A protein surface crowded with positive charge is an awkward one to bind. Arginine and lysine offer salt bridges, but they are flexible and well solvated, so a binder must repay the cost of ordering them and displacing their water. The site considered here, on a ribonuclease P protein component from Ignavibacteria, mixes such residues with asparagines and a few nonpolar side chains. The binder is a helical miniprotein of 79 residues. None of the designs has been made or assayed; all structures and binding effects are computed.

Target sequence: MLLKTDNKHKRKLKSKKAIEEIFNSGKVVYSPDKKYRAHYLLHSNTDEFGVKFSVAVSKKAGNAVWRNRVKRLIRETNRLCNKELNDCCLQNKVELKIVFATNKINEKNSRKISLTDTQPPIEEILKRIKSGITSS

Starting binder: NEEILSKAEKYAKEYSSISMSMEETVKELRKLFNEKELEEAMEVFIELVIENNPDLIEEEDREDVIEELEEEFEEILEE

Predicted starting complex, target first:
């Protein structure tokens, strides 16, 4: 039996229903600075283990330019920092679905935002999610 | 049309500096232009917003930002 190792489309959450389920039924974790949050669900009855994610930024948080910038920074942070969480999911044979979102950050209070602003709080979110998987 | 370019440029600058929302932009352009002119003004406006934000819009994000701007503009026009 052959395992396909290059199925990158399965790492992104694109279904509107899946995202809504995560918001309605998932657990929530906030960054320590309250700037960001993530909603997440775990599933163990799938053929594909690991982390799938999406980013949602409210239209009330800023204009399209700013919202896109924030989404890109969160995606980049996740790409740089999710290895331990992804490995944890593989070892425990679970699929973790995460929706990252802004919480108290917006265009007016954070007009110029960079990876150095985004990486620490998102890393802490990832660490807290990992702890939740392993503690129970 | 020079009037389209002039107004689109003004509002793209104001939108980019957060002085003007998309709702306000569409409202002002509606006062000035008919349906065909509004379509051209939208295209020029979006191009200029992209040009005004080189620090925030990297090349790989450009299409996503264009699509979001178009969607918002068109949603407001239909309201």
């Amino acid at each position: 039996m052959l395992l396909k190792t290059d199925n990158k489309h399965k790492r992104k959450l694109k279904s509107k229903k899946a995202i809504e389920e995560i918001f309605n039924s998932g657990k929530v974790v906030y960054s320590p600075d309250k700037k960001y949050r993530a909603h997440y669900l775990l599933h163990s009855n799938t053929d594909e283990f690991g982390v799938k994610f999406s980013v949602a930024v409210s239209k009330k948080a800023g204009n399209a330019v700013w919202r896109n910038r924030v989404k890109r920074l969160i995606r980049e942070t996740n790409r740089l920092c999710n290895k331990e969480l992804n490995d944890c999911c593989l070892q425990n044979k679970v699929e973790l679905k995460i929706v990252f979102a802004t919480n108290k950050i917006n265009e007016k209070n954070s007009r110029k935002i960079s990876l150095t602003d985004t990486q620490p709080p998102i890393e802490e979110i990832l660490k807290r999610i990992k702890s939740g998987i392993t503690s129970s | 049309n020079e009037e389209i370019l002039s107004k689109a440029e003004k509002y793209a600058k104001e939108y980019s500096s957060i002085s003007m929302s998309m709702e306000e932009t569409v409202k002002e352009l509606r006062k000035l232009f008919n349906e065909k002119e509004l379509e051209e003004a939208m295209e020029v406006f979006i191009e200029l917003v992209i040009e005004n934000n080189p620090d925030l819009i990297e090349e790989e994000d450009r299409e996503d930002v264009i699509e979001e701007l178009e969607e918002e503009f068109e949603e407001i026009l239909e309201e």

The site centers on the target's helical stretch from Ala64 to Arg72, with Asn63, Glu107 and Arg111 in loops. Each trial changes binder residues in the reference, the best design so far, which is initially the starting binder.

## Trial 1: positions 18 and 72

Changing Ile18 to Met and Glu72 to Ala is predicted to weaken binding. In the reference, Ile18 rests against the target's Glu107 and Arg111, and Glu72 forms a salt bridge with its Arg67. The variant cannot be placed reliably. Alanine cannot keep the bridge, although either change could be responsible.

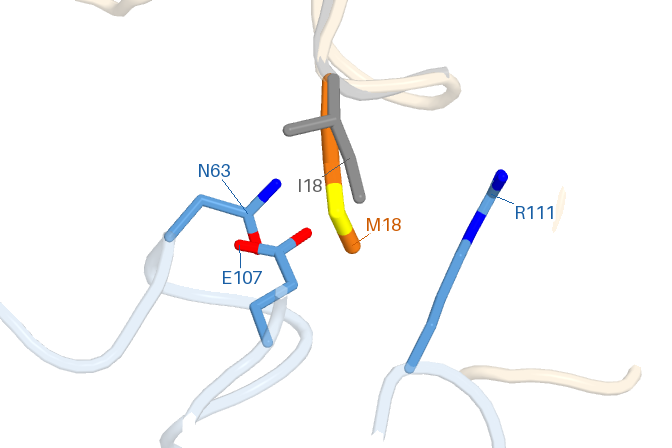
Ile18 to Met, overlaid on the reference pose near target Asn63, Glu107 and Arg111, with the old side chain gray, the new one orange and target residues blue. Here and below, any dashes link polar atoms that lie close in one sampled model; only those that persist from model to model count as bonds in the text.

## Trial 2: positions 16, 17, 69 and 75

With Ser16 to Trp, Ser17 to Asp, Leu69 to Val and Glu75 to Tyr, the binder is predicted to bind much more weakly. Its position becomes uncertain. Previously, the Ser16 backbone hydrogen-bonded to target Arg111, Leu69 lay against target Ala64, and Glu75 paired with target Lys59. Added bulk, shorter reach and lost charge are all possible causes.

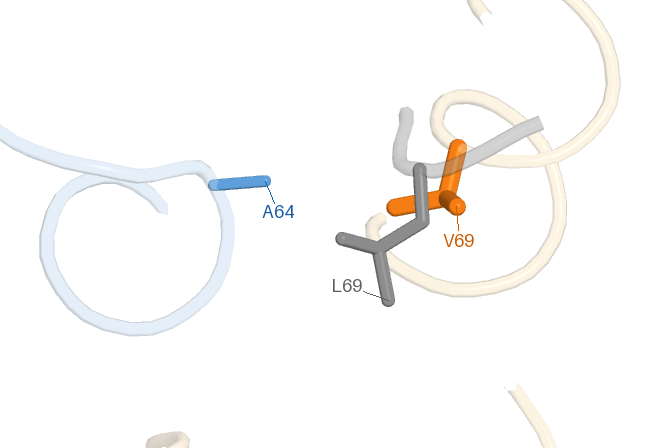
Leu69 to Val, overlaid on the reference pose beside target Ala64.

## Trial 3: position 18

Ile18 to Asn is predicted to tighten binding. Where isoleucine offered only a hydrocarbon surface, the amide hydrogen-bonds to target Asn63 and Glu107, suggesting that this loop position suits a small polar group. The binder's Asn53, Asp55 and Leu56 also engage target Arg111, through a hydrogen bond, a salt bridge and packing, respectively. This design becomes the reference.

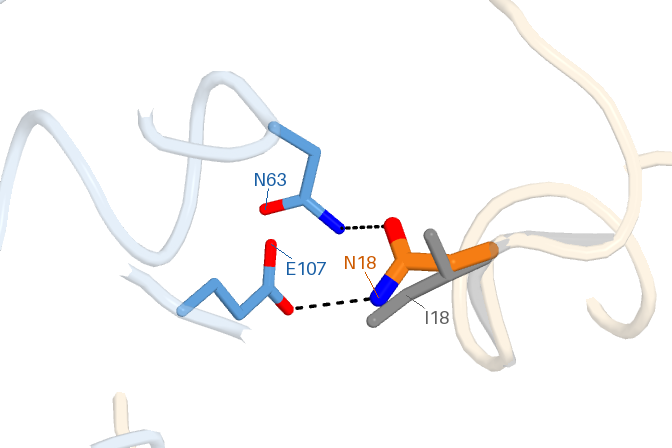
Ile18 to Asn beside target Asn63 and Glu107, with the old binder overlaid on the new pose.

## Trial 4: positions 53 and 71

Together, Asn53 to Leu and Glu71 to Phe are predicted to be very harmful. No dependable binding arrangement emerges. Asn53 touched target Val65 and hydrogen-bonded to Arg111, while Glu71 had no lasting contact. Leucine's inability to make that bond is a plausible cause, but the phenylalanine may contribute.

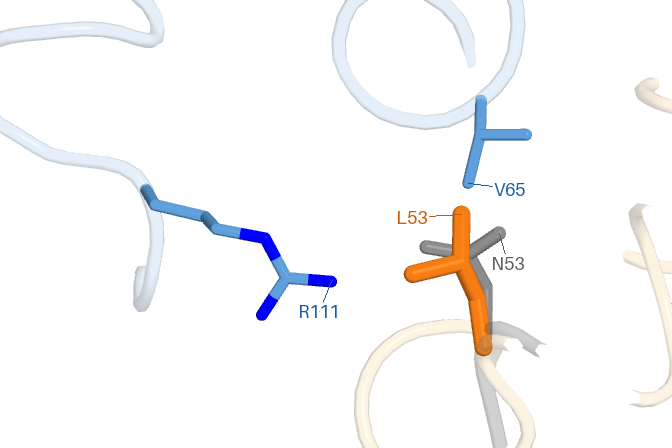
Asn53 to Leu, overlaid on the reference pose near target Val65 and Arg111.

## Trial 5: position 67

Glu67 to Phe is predicted to be harmless. Neither side chain holds a contact with the target, which probably explains why such a different chemistry is tolerated. The reference stays as it is.

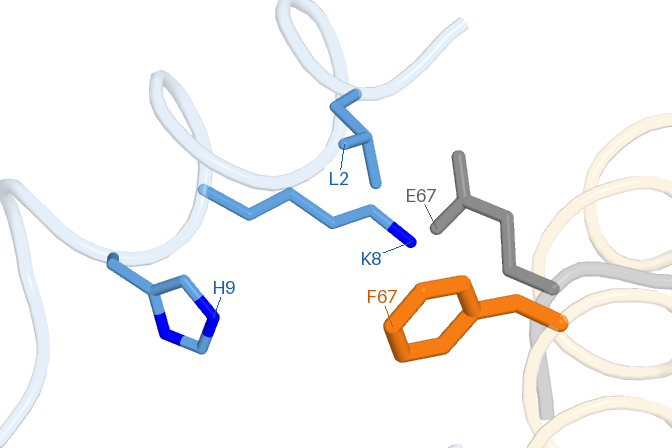
Glu67 to Phe, with target Leu2, Lys8 and His9.

## Trial 6: positions 3, 44, 54 and 57

A variant combining Glu3 to Lys, Val44 to Ile, Pro54 to Lys and Ile57 to Val is predicted to bind more tightly. Positions 3, 44 and 54 make no persistent target contact before or after. Ile57 sat against target Val65, which the smaller valine only grazes, while binder Leu56 now reaches target Trp66. A local adjustment around Leu56 may help, but no single change can be credited. All are carried forward.

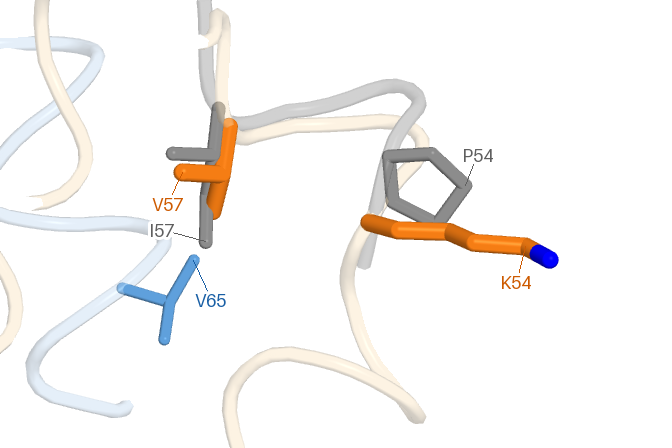
Ile57 to Val and Pro54 to Lys, with target Val65.

## Trial 7: positions 53 and 68

Asn53 to Gln with Glu68 to Ala is predicted to be helpful. The longer amide at 53 stays against target Val65 but hydrogen-bonds to Asn63 instead of Arg111, and binder Asn18 regains a bond to Asn63 that had lapsed. Alanine gives up Glu68's hydrogen bond to target Asn68 and its salt bridge to Lys71. Better bonding around Asn63 may outweigh those losses, though the changes are not separated. Both enter the reference.

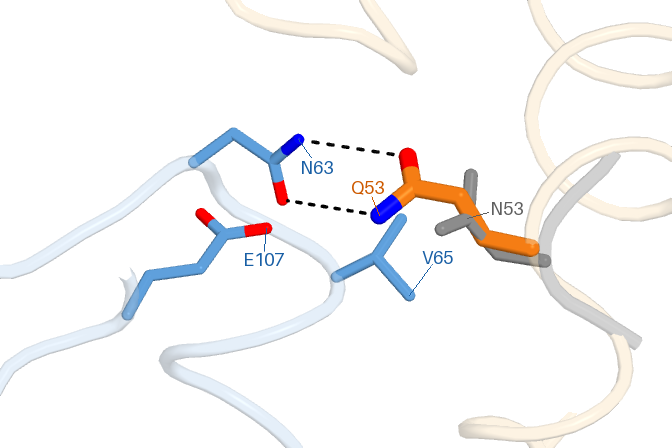
Asn53 to Gln near target Asn63, Val65 and Glu107, with the old binder overlaid on the new pose.

## Trial 8: position 43

Predicted binding is essentially unchanged by Glu43 to Ser. Neither residue engages the target consistently, so this charge appears dispensable. The change is not retained.

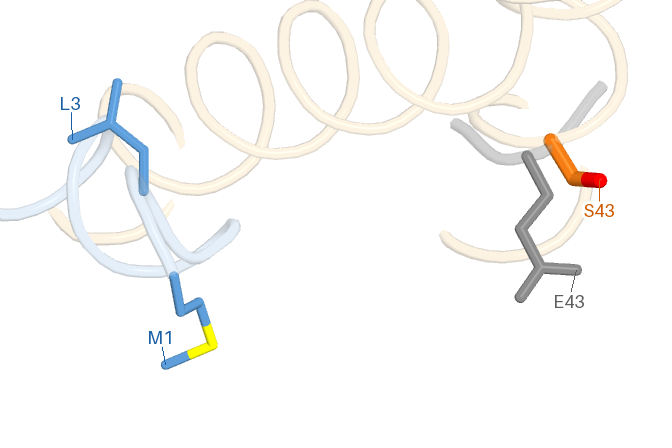
Glu43 to Ser, with target Met1 and Leu3.

## Trial 9: position 39

Glu39 to Asn is predicted to be harmless. The position lies away from the interface, and neither the acid nor the amide finds a partner on the target. The reference keeps Glu39.

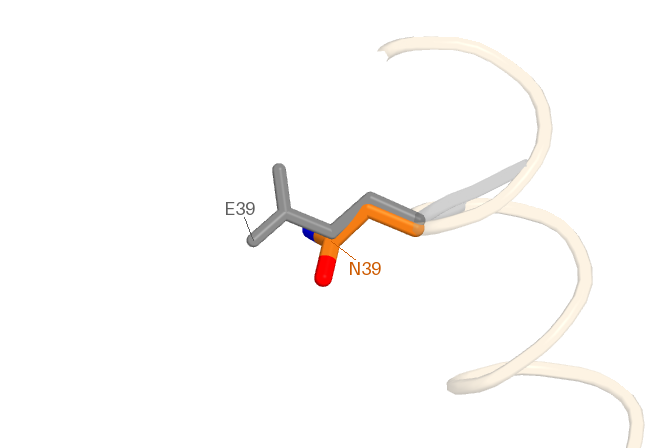
Glu39 to Asn, with the old binder overlaid on the new pose and no target residue close enough to draw.

## Trial 10: positions 16, 18, 56 and 63

Much weaker binding is predicted for Ser16 to Ile, Asn18 to Gln, Leu56 to Phe and Glu63 to Ser together. The modelled complex becomes unreliable. Ser16 and Glu63 had little or no contact, but Asn18 bonded to target Asn63 and Glu107, and Leu56 nestled among target Val65, Trp66, Arg69 and Arg111. A longer amide might misalign those bonds, and a rigid ring might not fit leucine's space.

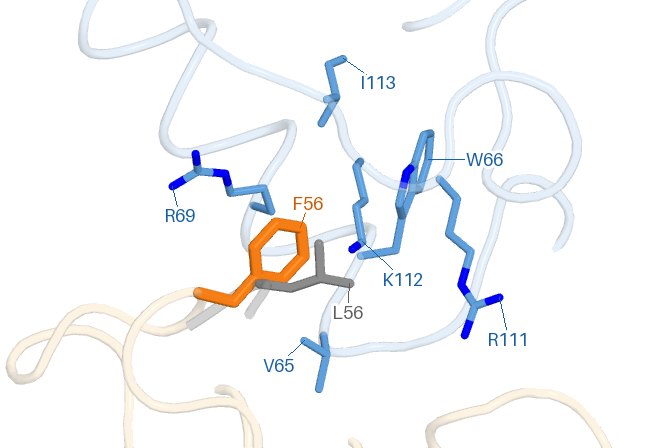
Leu56 to Phe among target Val65, Trp66, Arg69 and Arg111.

## Trial 11: positions 56 and 70

Leu56 to Ser, paired with Glu70 to Ile, is predicted to weaken binding sharply. The binder has no well-defined placement. Since Glu70 held no target contact, the likelier cause is position 56, where serine is too small and polar to cover the nonpolar surfaces of the target's valine, tryptophan and arginine stems.

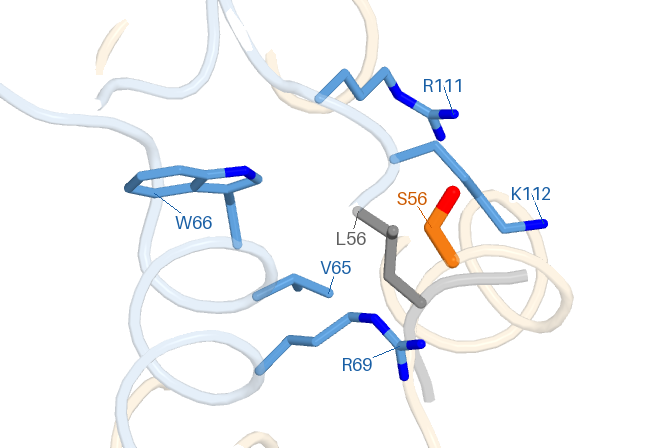
Leu56 to Ser, overlaid on the reference pose among target Val65, Trp66, Arg69 and Arg111.

## Trial 12: positions 37 and 65

With Glu37 to Gln and Val65 to Thr, the binder is predicted to bind more tightly. Position 37 remains out of contact. The binder's Val65 simply leaned on target Asn68; threonine, similar in shape but bearing a hydroxyl, hydrogen-bonds to it and touches the target's Val65. Binder Asp64 also bonds to Asn68, Ala68 settles against it, and the Leu56 backbone bonds to target Arg69. Threonine is the likelier source of the gain, though it is not tried alone. Both changes are kept.

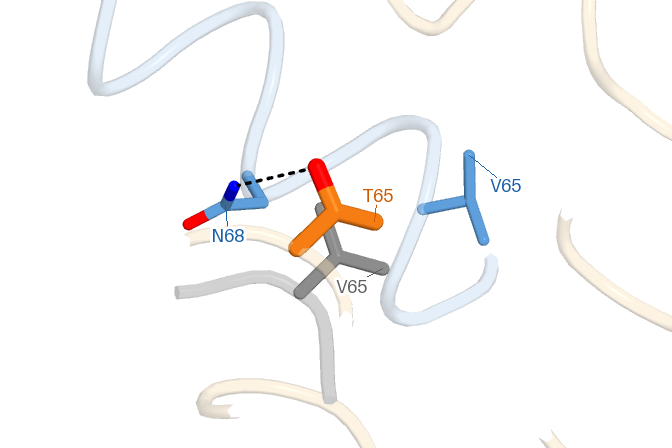
Binder Val65 to Thr beside target Val65 and Asn68.

## Trial 13: positions 15 and 18

Tyr15 to Gly and Asn18 to Leu are jointly predicted to be very harmful. No trustworthy pose is found. Tyr15 lay against target Asn63, bonded to it through its own backbone, and hydrogen-bonded to the backbone of target Ala64. Glycine removes the ring and may loosen the first helix, while leucine cannot replace Asn18's bonds to Asn63 and Glu107.

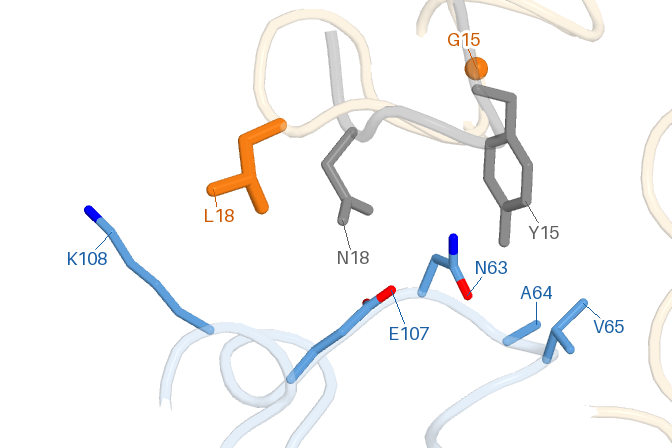
Tyr15 to Gly and Asn18 to Leu, overlaid on the reference pose near target Asn63, Ala64 and Glu107.

## Trial 14: position 52

Asn52 to Leu is predicted to make little difference to binding. Neither residue keeps contact with the target. A salt bridge appears between binder Glu75 and target Lys59 without evident benefit, and the reference is retained.

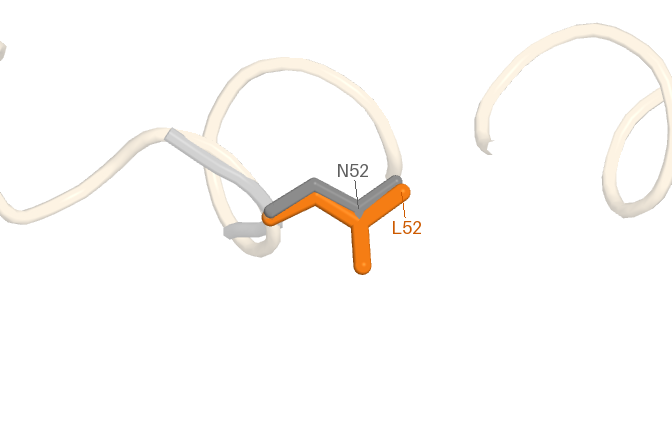
Asn52 to Leu, with no target residue close enough to draw.

## Trial 15: positions 15 and 16

A design with Tyr15 to Leu and Ser16 to Thr is predicted to bind far more weakly. Leucine only brushes target Asn63 and loses tyrosine's hydrogen bonds, while threonine loses serine's faint contact there. Binder Asn18 also releases target Asn63 and Glu107, and binder Asp64 releases target Asn68. These wider losses suggest that tyrosine helps position its neighbors, although threonine may share the blame.

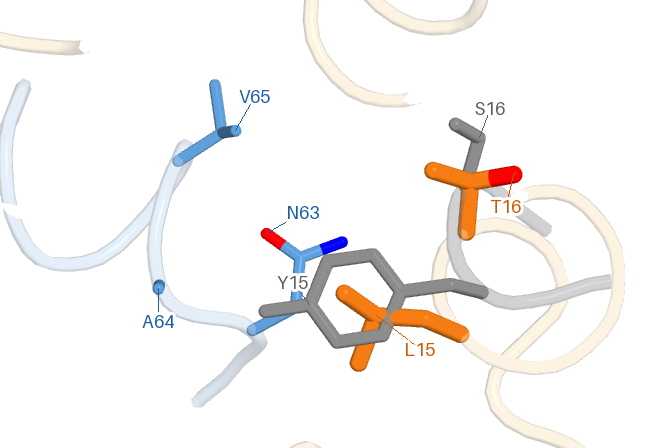
Tyr15 to Leu and Ser16 to Thr near target Asn63, Ala64 and Val65.

## Trial 16: positions 15, 57, 58 and 60

The combination of Tyr15 to Gln, Val57 to Ile, Glu58 to Gln and Glu60 to Asp is predicted to be very harmful. The binder's placement is doubtful. Val57 and Glu60 made only marginal contacts, so suspicion falls on losing the tyrosine ring beside target Asn63 and neutralizing Glu58, which formed a salt bridge with target Arg69.

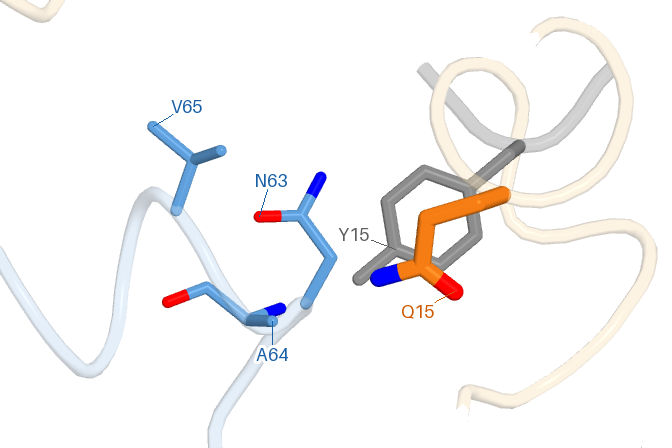
Tyr15 to Gln near target Asn63, Ala64 and Val65.

## Trial 17: position 72

Glu72 to Asp is predicted to be harmless. The shorter acid preserves the salt bridge to target Arg67 and, along with binder Glu75, pairs with target Lys59, while the Leu56 backbone loses its bond to target Arg69. Charge seems to matter more than length here. The reference keeps glutamate.

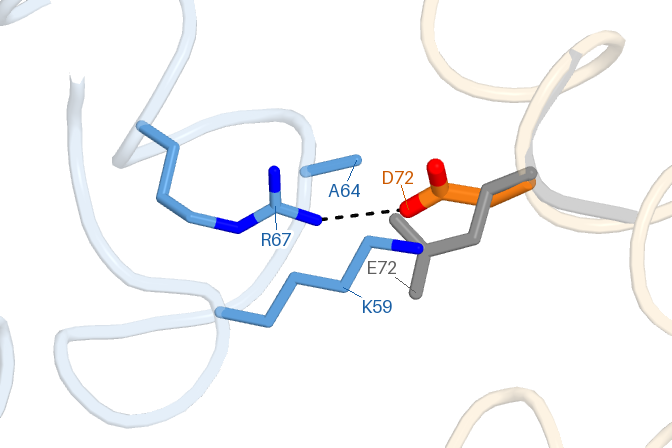
Glu72 to Asp near target Lys59, Ala64 and Arg67, with the old binder overlaid on the new pose.

## What the target asks of a binder

The best design is that of trial 12, which also carries the changes from trials 3, 6 and 7. It is predicted to bind far more tightly than the starting binder, and its interface is modelled with confidence.

Final binder: NEKILSKAEKYAKEYSSNSMSMEETVKELRKLFNEKQLEEAMEIFIELVIENQKDLVEEEDREDTIEALEEEFEEILEE

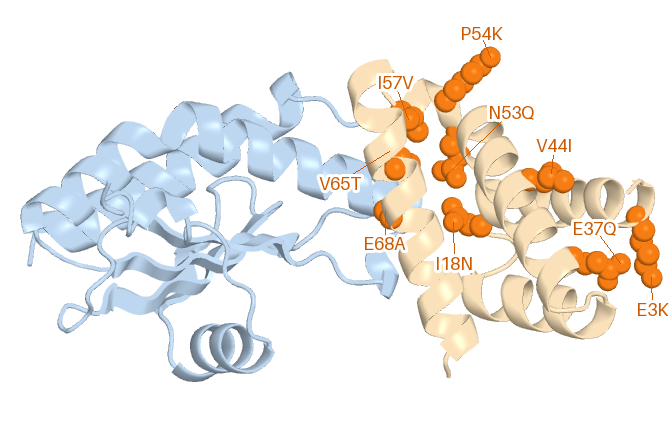
The final complex, with the target pale blue, the binder pale orange and side chains that differ from the start as orange spheres.

The predictions favor a small nonpolar center surrounded by well-placed polar groups. The binder's Leu56 fits among target Val65, Trp66, Arg69 and Arg111, and Leu69 covers target Ala64 and Val65. Around target Asn63, the preferred binder residues are tyrosine at 15, asparagine at 18 and glutamine at 53. Target Asn68 is well matched by threonine at 65, supported by Asp64 and a small alanine at 68.

Binder acids meet the target's arginines: Asp55 pairs with Arg111, Glu58 with Arg69, Asp61 and Asp64 with Arg72, and either acid at position 72 with Arg67. Glutamates without a partner, at 39, 43 and 67, can each be replaced at little predicted cost.

The predictions argue against replacing Tyr15 or Leu56, placing hydrocarbon side chains at 18 or 53, and neutralizing Glu58 or Glu72. Most of these cautions come from combined changes, so they mark the likely sensitive positions without establishing the cost of each change alone.